The target is a bacterial polyketide cyclase.

Target sequence: MAAALRPGPATSAVAAPDPATGSARARTTAAPNDYHFVTTWRLPATRDEVIDILADASDLARWWPSVYLEVDVPEPGDERGVGRVVDLHTKGWLPYTLRWRFRVTESSPPDGFTIAAEGDFVGRGVWTLREVADAGTPGGPVTDVEYDWRIRAEKGILRSMSRVMRPVFGANHRWAMARGEESIRLELARRRAAGDAAILAAIPEPPGPTFPHGRRRGR

Starting minibinder sequence: SEALKAEIAYLAILVRASKKYKEFYQRKLDAGDLTPDTIDDYNIGKNLEGFFKVKKAEAEAELARQ

The two are predicted to dock like this:
């Protein structure tokens, strides 16, 4: 039985808000602007390689620029990341941006971490990493990543229009996570290059934000 | 195709909803509410209206080619 990999009791950490949602796959919830998304990625990497990328919040805008427009880390958290606060300006495929922050409330590397969100998103996110194959396996290491995102969307357009626009807002989230899967594969390749300039030069840039003029509203 | 026709119909709904959102915040601007949040919400409605109009036109052109 695997030991609990939590960084320890959360008695000194701010508890995540508990969103009162019970819907599956962004289906109908208690309110039209309540969403529950579960995304899975299968990556040719170890859990250590994946967690090193995902937990490195200050680099999000560099490796996942399609979604993370600006990132600031006003609170670093402890050595496992618990208590870290990350301020975010993000977008999906649709022409609006979101301003929100998250706090890391639990962290058990390399198994995953939990975030509590506030601002334009209010809720809880859980990243879970499961080993499918280790580095010694023919074909190399494989990790399954799950992101369980349970939120109330508080941006005005989402709060007032989710009843009508729910399917397209769901598609917006799925688009963002698909860009993340593409982007993390490129970042894995960059980290594995270990500074080799020829290998690095051959790795494509990650996908960028969707609009030709690239401008976020309210800037 | 029936799928494409359904998409066009939904895009029409999205255009109208985006326009309604835009017009609500336009009235706030006209009444003197020039706060950043009101300006942002007006622009969101405007940008979504335009975005869905383009997507609807693209889907209509695709339907015409079938």
């Amino acid at each position: 039985m695997a030991a609990a990999l939590r960084p320890g009791p959360a008695t000194s950490a701010v508890a995540a808000p508990d969103p009162a949602t019970g819907s599956a796959r962004a289906r109908t919830t208690a309110a039209p602007n309540d969403y529950h998304f579960v995304t899975t990625w299968r990556l040719p990497a170890t859990r250590d390689e994946v967690i090193d990328i995902l937990a490195d919040a200050s680099d999000l805008a560099r490796w996942w620029p399609s979604v993370y427009l600006e990132v600031d880390v006003p609170e670093p958290g402890d050595e496992r990341g618990v208590g870290r606060v990350v301020d975010l300006h993000t977008k999906g495929w649709l022409p609006y941006t979101l301003r929100w922050r998250f706090r890391v409330t639990e962290s058990s590397p390399p198994d995953g971490f939990t975030i509590a969100a506030e601002g334009d998103f209010v809720g809880r996110g859980v990243w879970t990493l499961r080993e499918v194959a280790d580095a010694g396996t023919p074909g190399g290491p494989v990790t399954d990543v799950e992101y369980d995102w349970r939120i109330r969307a508080e941006k005005g357009i989402l709060r007032s229009m989710s009843r009508v626009m729910r399917p397209v807002f769901g598609a917006n989230h799925r688009w963002a996570m698909a860009r993340g899967e593409e982007s993390i594969r490129l970042e894995l390749a960059r980290r594995r290059a270990a500074g080799d300039a020829a290998i690095l030069a051959a790795i494509p840039e990650p996908p960028g934000p969707t609009f030709p003029h690239g401008r976020r509203r309210g800037r | 195709s029936e799928a494409l026709k359904a998409e066009i119909a939904y895009l029409a709904i999205l255009v109208r909803a985006s326009k309604k959102y835009k017009e609500f915040y336009q009235r706030k601007l006209d009444a003197g509410d020039l706060t950043p949040d009101t300006i942002d919400d007006y622009n969101i409605g405007k940008n979504l209206e335009g975005f869905f109009k383009v997507k609807k036109a693209e889907a209509e052109a695709e339907l015409a080619r079938q």

All structures and outcomes here come from computed predictions of the interface, and no affinity has been measured.

## Trial 1: Leu14 and Phe51

With the starting design as the baseline, binder Leu14 changes to Met and Phe51 to Tyr. The variant is predicted to bind far more weakly. In the baseline, Leu14 on the first helix rests against target Met165 and Val168, while Phe51 on the second covers target Trp93, Leu94, Pro95 and Phe211. Met is more flexible and Tyr adds a hydroxyl, either of which might disturb these nonpolar contacts, but the variant cannot be placed reliably on the target.

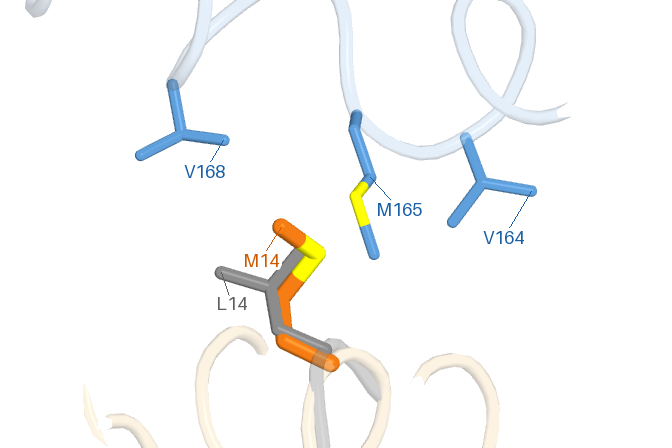
Leu14 to Met, overlaid on the baseline pose near target Val164, Met165 and Val168, with the old side chain gray, the new one orange and target residues blue. Dashes in these pictures mark polar contacts in a single prediction; the text counts only contacts that most of the models share.

## Trial 2: Phe51 and Phe52

Changing binder Phe51 and Phe52 both to Leu is predicted to weaken binding greatly. Leu51 keeps target Trp93 and Pro95 but loses Leu94 and Phe211. Phe52 lay against target Leu94 and Val168, whereas Leu52 only grazes Leu5 and Met165. Despite new contacts elsewhere, binder Leu48 also loses target Leu94. The smaller side chains probably leave this hydrophobic loop poorly covered.

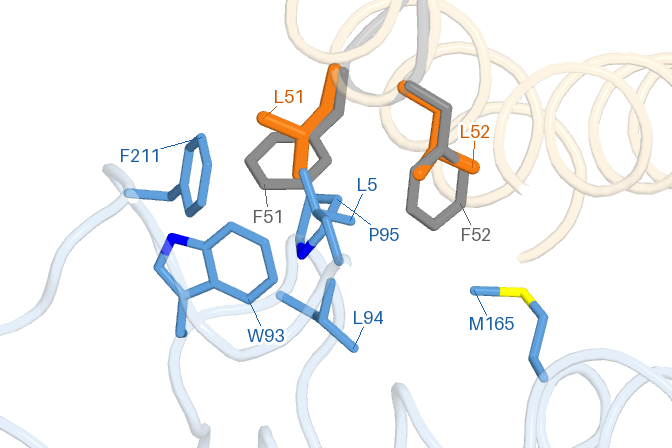
Phe51 to Leu and Phe52 to Leu, with target Trp93, Leu94, Pro95, Met165 and Phe211.

## Trial 3: Asn47 and Leu48

Binder Asn47 to Phe and Leu48 to Phe together give a much poorer predicted binder. Asn47 normally sits against target Pro95, and Leu48 touches Leu94, Pro95 and Ile157. Two adjacent rings may be too much bulk here, though without a dependable model of the complex neither can be singled out.

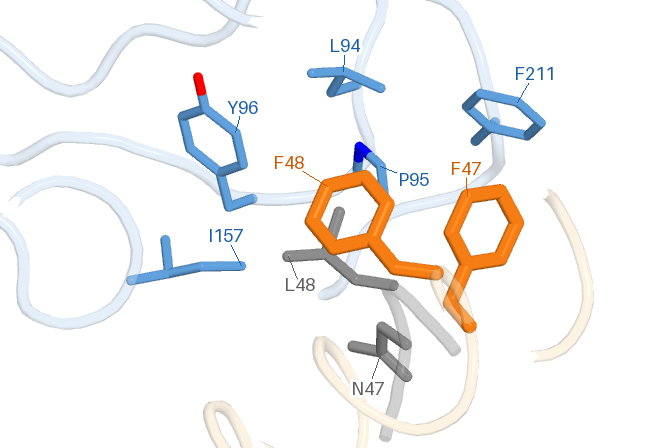
Asn47 to Phe and Leu48 to Phe, near target Leu94, Pro95, Tyr96 and Ile157.

## Trial 4: Ala17, Tyr21 and Asn47

This trial changes binder Ala17 to Met, Tyr21 to Leu and Asn47 to Trp. The result is predicted to bind much worse, and its placement is uncertain. Baseline Tyr21 lies against target Gly156, Ile157 and Met161 and hydrogen bonds to the Ile157 backbone. Leu has neither its reach nor its hydroxyl. The other substitutions add bulk where Ala17 skims target Met161, Val164 and Met165 and where Asn47 meets Pro95.

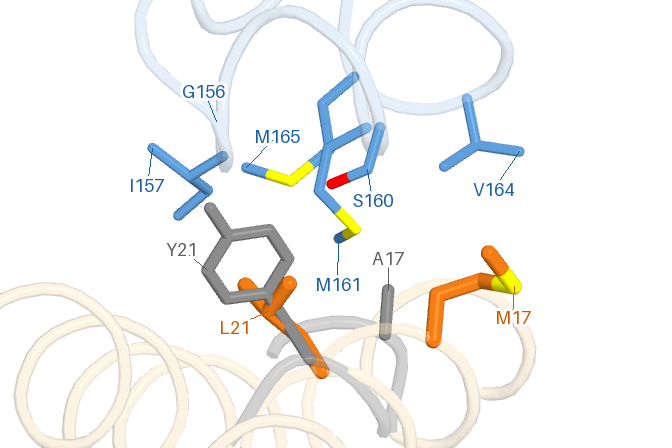
Tyr21 to Leu and Ala17 to Met, near target Ile157, Met161, Val164 and Met165.

## Trial 5: Ala17, Tyr21 and Phe51

Binder Ala17 becomes Val, Tyr21 becomes Asn and Phe51 becomes Arg, and the variant is predicted to bind far more weakly. It docks in a different way. Val17 and Asn21 now meet target Trp93, which Phe51 used to cover, while Arg51 has no consistent partner. Replacing aromatic rings on both helices with polar or charged groups plausibly removes what held the original orientation.

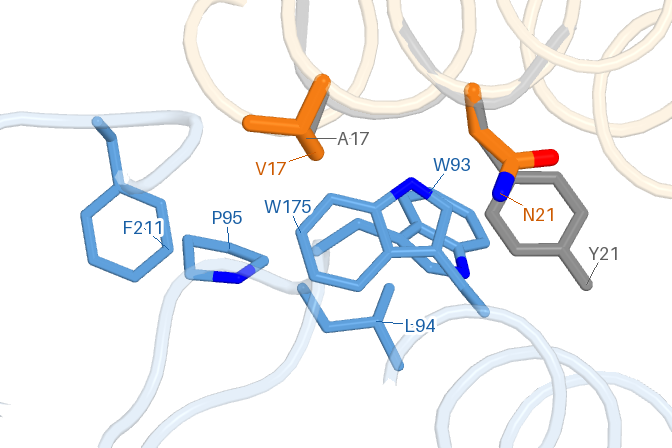
Tyr21 to Asn and Ala17 to Val, with the old binder overlaid on the new pose near target Trp93, Leu94 and Pro95.

## Trial 6: Ala17, Ile44 and Phe51

The combination of binder Ala17 to Val, Ile44 to Tyr and Phe51 to Met is predicted to weaken binding severely. Baseline Ile44 fits against target Tyr96 and Ile157, where a long ring may be hard to accommodate. Met51 also gives up the flat face that Phe presents to target Trp93. These remain possibilities, since no trustworthy bound arrangement emerges.

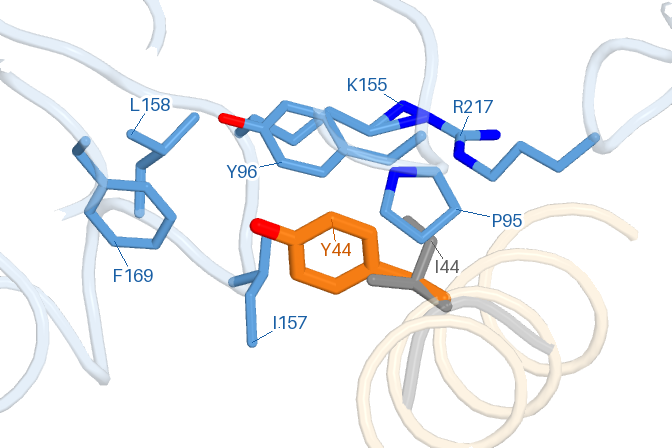
Ile44 to Tyr, overlaid on the baseline pose near target Tyr96, Lys155 and Ile157.

## Trial 7: Tyr21 and Asp40

With binder Tyr21 changed to Ile and Asp40 to Trp, the design is a far poorer predicted binder. Ile21 retains target Ile157 and Met161 but loses Gly156 and the backbone hydrogen bond. Trp40 leans on target Lys155, whereas Asp40 only brushed Gly218. The binder shifts, and its Leu14 leaves target Met165. The added ring apparently cannot make up for the disturbance along the first helix.

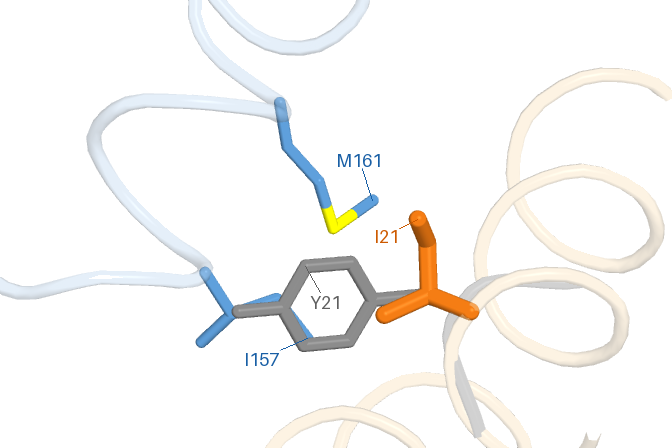
Tyr21 to Ile, with target Ile157 and Met161.

## Trial 8: Ser18, Ile44 and Asn47

Binder Ser18 to Ala, Ile44 to Met and Asn47 to Lys yield a variant predicted to bind much worse. The contacts do not explain why. Ala18 still grazes target Met165, Lys47 still meets Pro95, and Met44 keeps Tyr96 and Ile157 while adding Lys155. Longer, flexible side chains can cost more to hold still, and a new positive charge may suit this lysine- and arginine-bearing surface poorly.

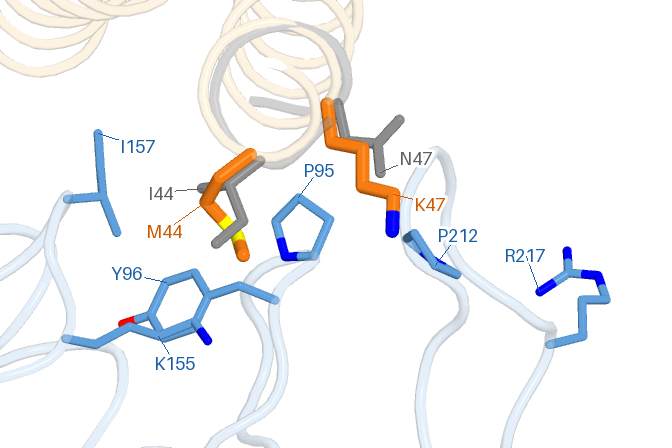
Ile44 to Met and Asn47 to Lys, with target Pro95, Tyr96, Lys155 and Ile157.

## Trial 9: Asn47, Leu48 and Phe52

Here binder Asn47 changes to Gln, Leu48 to Arg and Phe52 to Leu. Together they are predicted to weaken binding sharply, and the docking is unresolved. Arg48 would bring a charge among target Leu94, Pro95 and Ile157, which offer it no compensating charge. Leu52 again removes the ring that lay against target Leu94 and Val168.

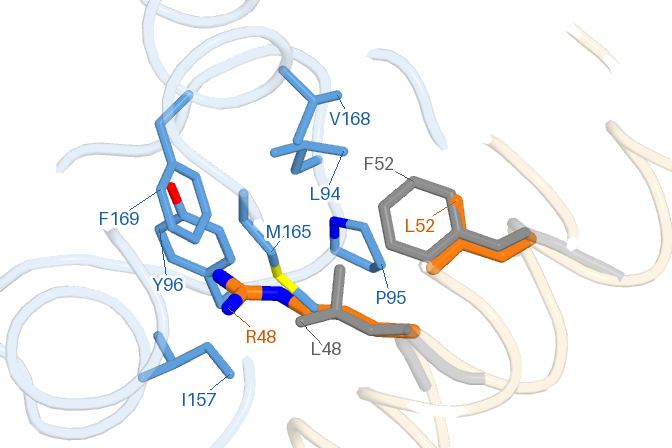
Leu48 to Arg and Phe52 to Leu, overlaid on the baseline pose near target Leu94, Pro95, Ile157 and Val168.

## Trial 10: Leu48 and Phe52

Substituting binder Leu48 to Tyr and Phe52 to His gives a design predicted to bind far more weakly. Both original residues touch target Leu94, and both replacements carry polar groups that are costly to bury without hydrogen-bond partners. That is a plausible cause, although the variant settles into no credible position.

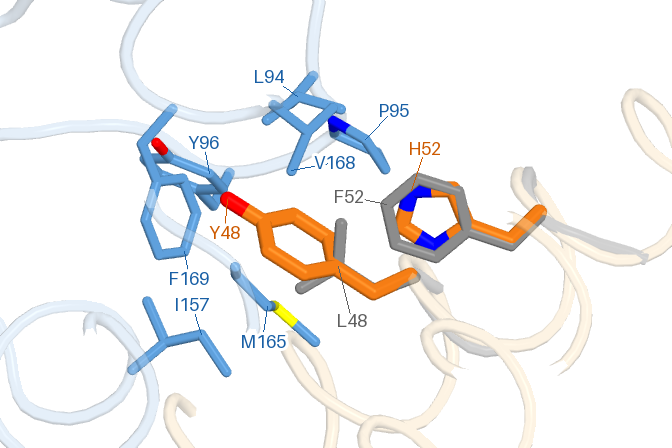
Leu48 to Tyr and Phe52 to His, overlaid on the baseline pose near target Leu94, Pro95, Ile157 and Val168.

## Trial 11: Asp40, Phe51 and Lys55

Binder Asp40 to Met, Phe51 to Ile and Lys55 to Val make a much poorer predicted binder, with no well-defined complex. In the baseline, Asp40 and Lys55 make only glancing contact with target Gly218 and Trp93, respectively. Suspicion therefore falls on position 51, where branched Ile is unlikely to span target Trp93, Pro95 and Phe211 as Phe does, but the substitution is not tested alone.

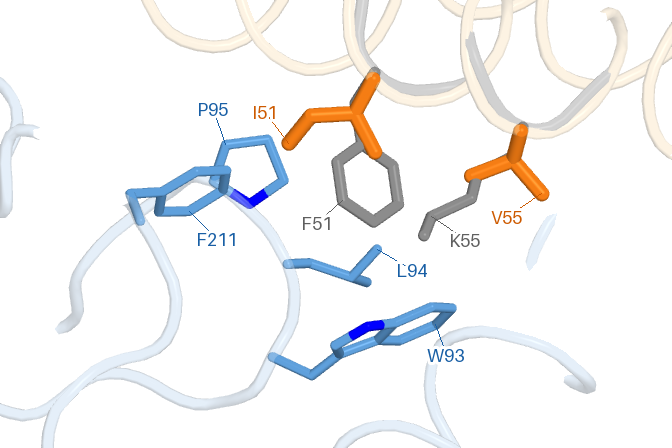
Phe51 to Ile and Lys55 to Val, overlaid on the baseline pose near target Trp93, Leu94, Pro95 and Phe211.

## Trial 12: Asp40, Leu48 and Phe51

When binder Asp40 becomes Asn, Leu48 becomes Phe and Phe51 becomes Tyr, the variant is predicted to bind worse, though less drastically than the earlier ones. Phe48 keeps the partners of Leu48 and adds target Tyr96, Met165 and Phe169, so a ring can fit here. Tyr51 hydrogen bonds to target Trp93 and keeps Phe211, but loses Leu94 and Pro95. Asn40 just brushes target Lys155. The new contacts may not repay the poorer coverage at position 51 or the lost negative charge.

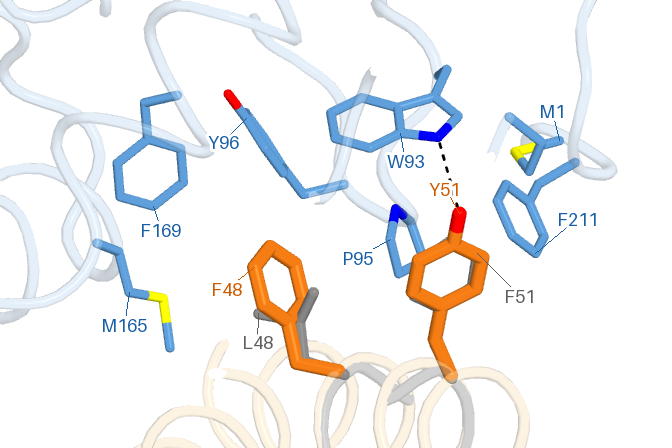
Leu48 to Phe and Phe51 to Tyr, with target Trp93, Pro95, Tyr96, Met165, Phe169 and Phe211.

## Trial 13: Tyr21, Asp41 and Asn47

Changing binder Tyr21 to Phe, Asp41 to Glu and Asn47 to Pro is predicted to weaken binding greatly, and leaves the bound geometry in doubt. Phe21 lacks the hydroxyl available for bonding to target Ile157, and Glu41 lengthens a side chain close to Gly156 and Ile157. Pro47 could matter more, since proline lacks the backbone NH that a helix needs and may bend the segment carrying binder Leu48 and Phe51.

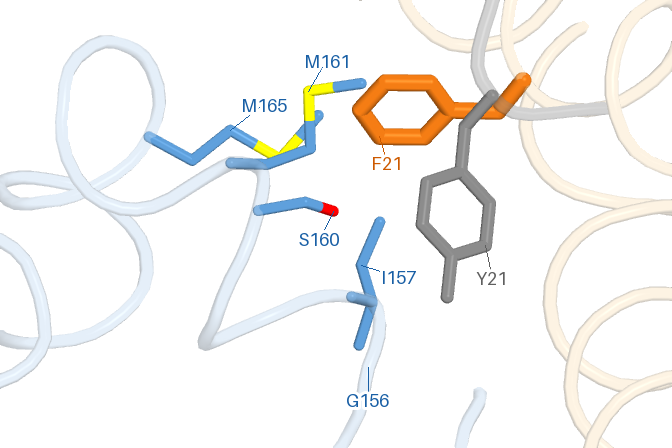
Tyr21 to Phe, overlaid on the baseline pose near target Gly156, Ile157, Ser160 and Met161.

## Trial 14: Gly50 and Lys55

Binder Gly50 changes to Ala and Lys55 to Gln. This variant is predicted to bind more tightly and becomes the baseline. Contacts explain little: neither Gly50 nor Ala50 touches the target consistently, and Gln55 grazes target Trp93, as Lys did, along with Arg6. Ala favors a helix more than Gly does, so it may steady the turn that holds binder Phe51 and Phe52. Removing a positive charge near target Arg6 could also help.

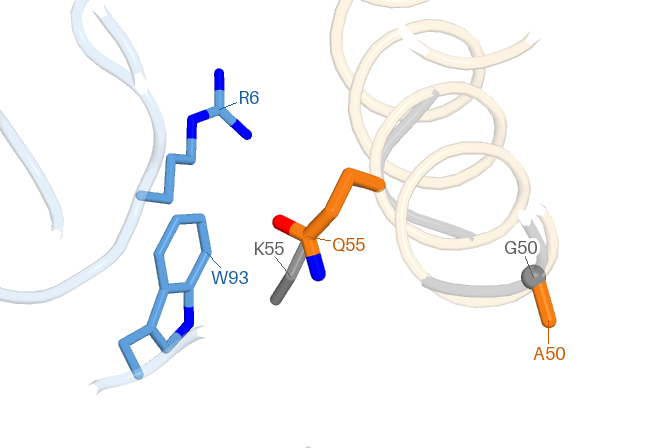
Lys55 to Gln and Gly50 to Ala, with target Arg6 and Trp93.

## Trial 15: Tyr10, Ile13 and Ile44

On the baseline carrying Ala50 and Gln55, binder Tyr10 changes to Arg, Ile13 to Phe and Ile44 to Gln. The design is predicted to bind much worse. Tyr10 lay against target Pro167 and hydrogen bonded to the Val164 backbone, whereas Arg10 makes no lasting contact. Phe13 presses more fully on target Val164 than Ile did, and Gln44 keeps Tyr96 but trades Ile157 for Lys155. The binder shifts, probably because each helix has lost a hold.

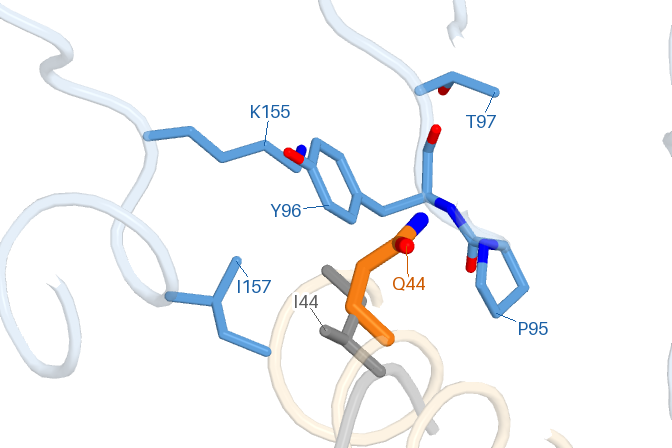
Ile44 to Gln, with target Tyr96, Lys155 and Ile157.

## Trial 16: Glu7, Phe24 and Gly45

Binder Glu7 to Asp, Phe24 to Lys and Gly45 to Ala together give a better predicted binder, and all three are carried into the baseline. Asp7 settles against target Leu5, which Glu only skimmed. Ala45 lightly touches target Ile157 and may stiffen the second helix, while position 24 stays clear of the interface.

Nearby contacts rearrange. Binder Tyr25 gains target Ile157, and Leu14 trades Val168 for Val164. Tyr21 gains target Ser160 but loses Gly156 and its backbone hydrogen bond, so that bond appears dispensable. No single substitution can be credited.

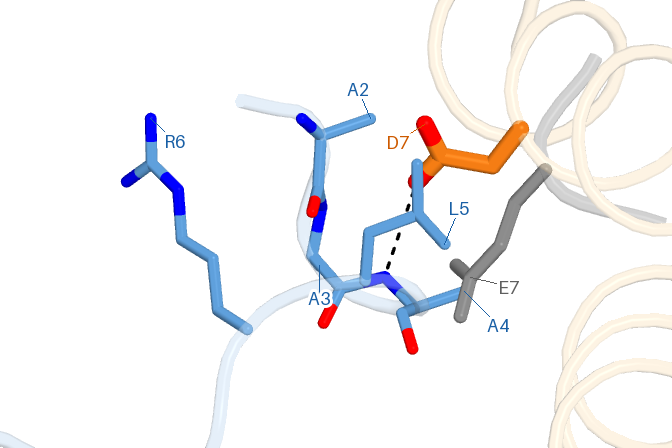
Glu7 to Asp, with target Ala4, Leu5 and Arg6.

## Trial 17: Tyr10 and Ser18

Changing binder Tyr10 to Leu and Ser18 to Glu yields a variant predicted to bind far more weakly than the baseline. Leu10 keeps neither the contacts with target Leu5 and Pro167 nor the hydrogen bond to Val164. Glu18 only skims target Met161 and Met165. As the binder shifts, its Leu14 loses target Val164 and Met165, and its Tyr21 loses Ser160. Together with the Arg10 variant, this suggests that Tyr10 helps position the first helix.

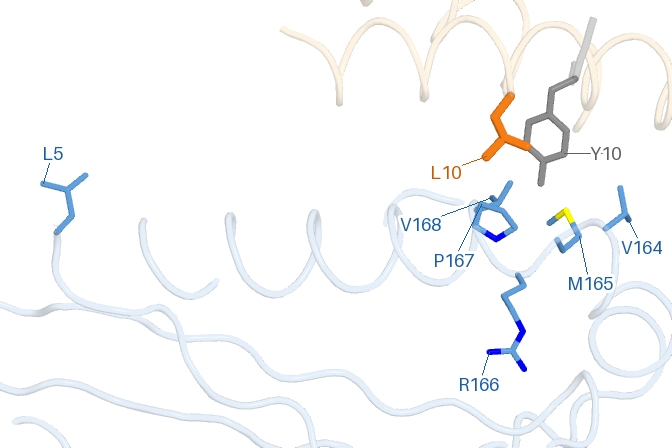
Tyr10 to Leu, with target Leu5, Val164 and Pro167.

## The resulting design

The best design is the one from trial 16, which is predicted to bind far more tightly than the start, with a confidently modelled interface. It carries Glu7 to Asp, Phe24 to Lys, Gly45 to Ala, Gly50 to Ala and Lys55 to Gln.

Final sequence: SEALKADIAYLAILVRASKKYKEKYQRKLDAGDLTPDTIDDYNIAKNLEAFFKVQKAEAEAELARQ

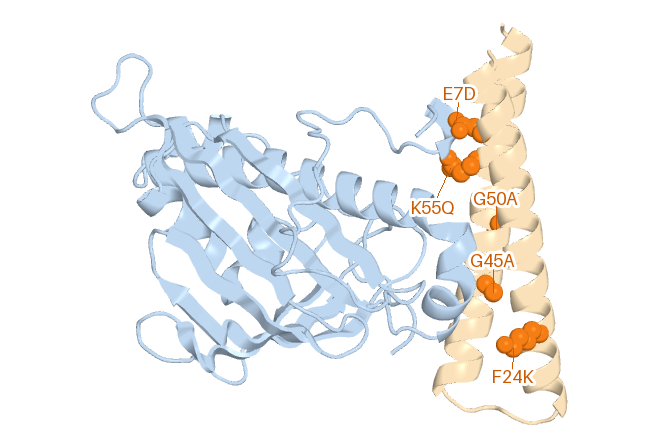
The final complex, with the target pale blue, the binder pale orange and the side chains that differ from the start as orange spheres.

## What this target wants

The predictions favor a largely hydrophobic face across two helices. On the binder's first helix, they favor Tyr10 for its ring against target Leu5 and Pro167 and its hydrogen bond to the Val164 backbone. Leu14 covers target Val164 and Met165, and the rings of Tyr21 and Tyr25 meet target Ile157, with Tyr21 also reaching Met161.

On the second helix, they favor compact nonpolar residues at 44 and 48, against target Tyr96 and its neighbors. Phe51 covers target Trp93, Leu94 and Pro95, and Phe52 covers Leu94, Met165 and Val168. Small polar Asn47 sits beside target Pro95. At the edge, acidic side chains suit the final model: binder Asp37 and Asp40 form salt bridges with target Arg219 and Lys155, and Asp41 hydrogen bonds to the Ile157 backbone.

Since every trial combines substitutions, individual preferences are inferences. The predictions argue against shrinking the interface aromatics, placing charged or polar groups in the hydrophobic center, adding bulk merely to gain contacts, and putting proline within a helix. They favor preserving the central residues and refining those around them, with Ala in place of helical Gly and modest changes at the rim.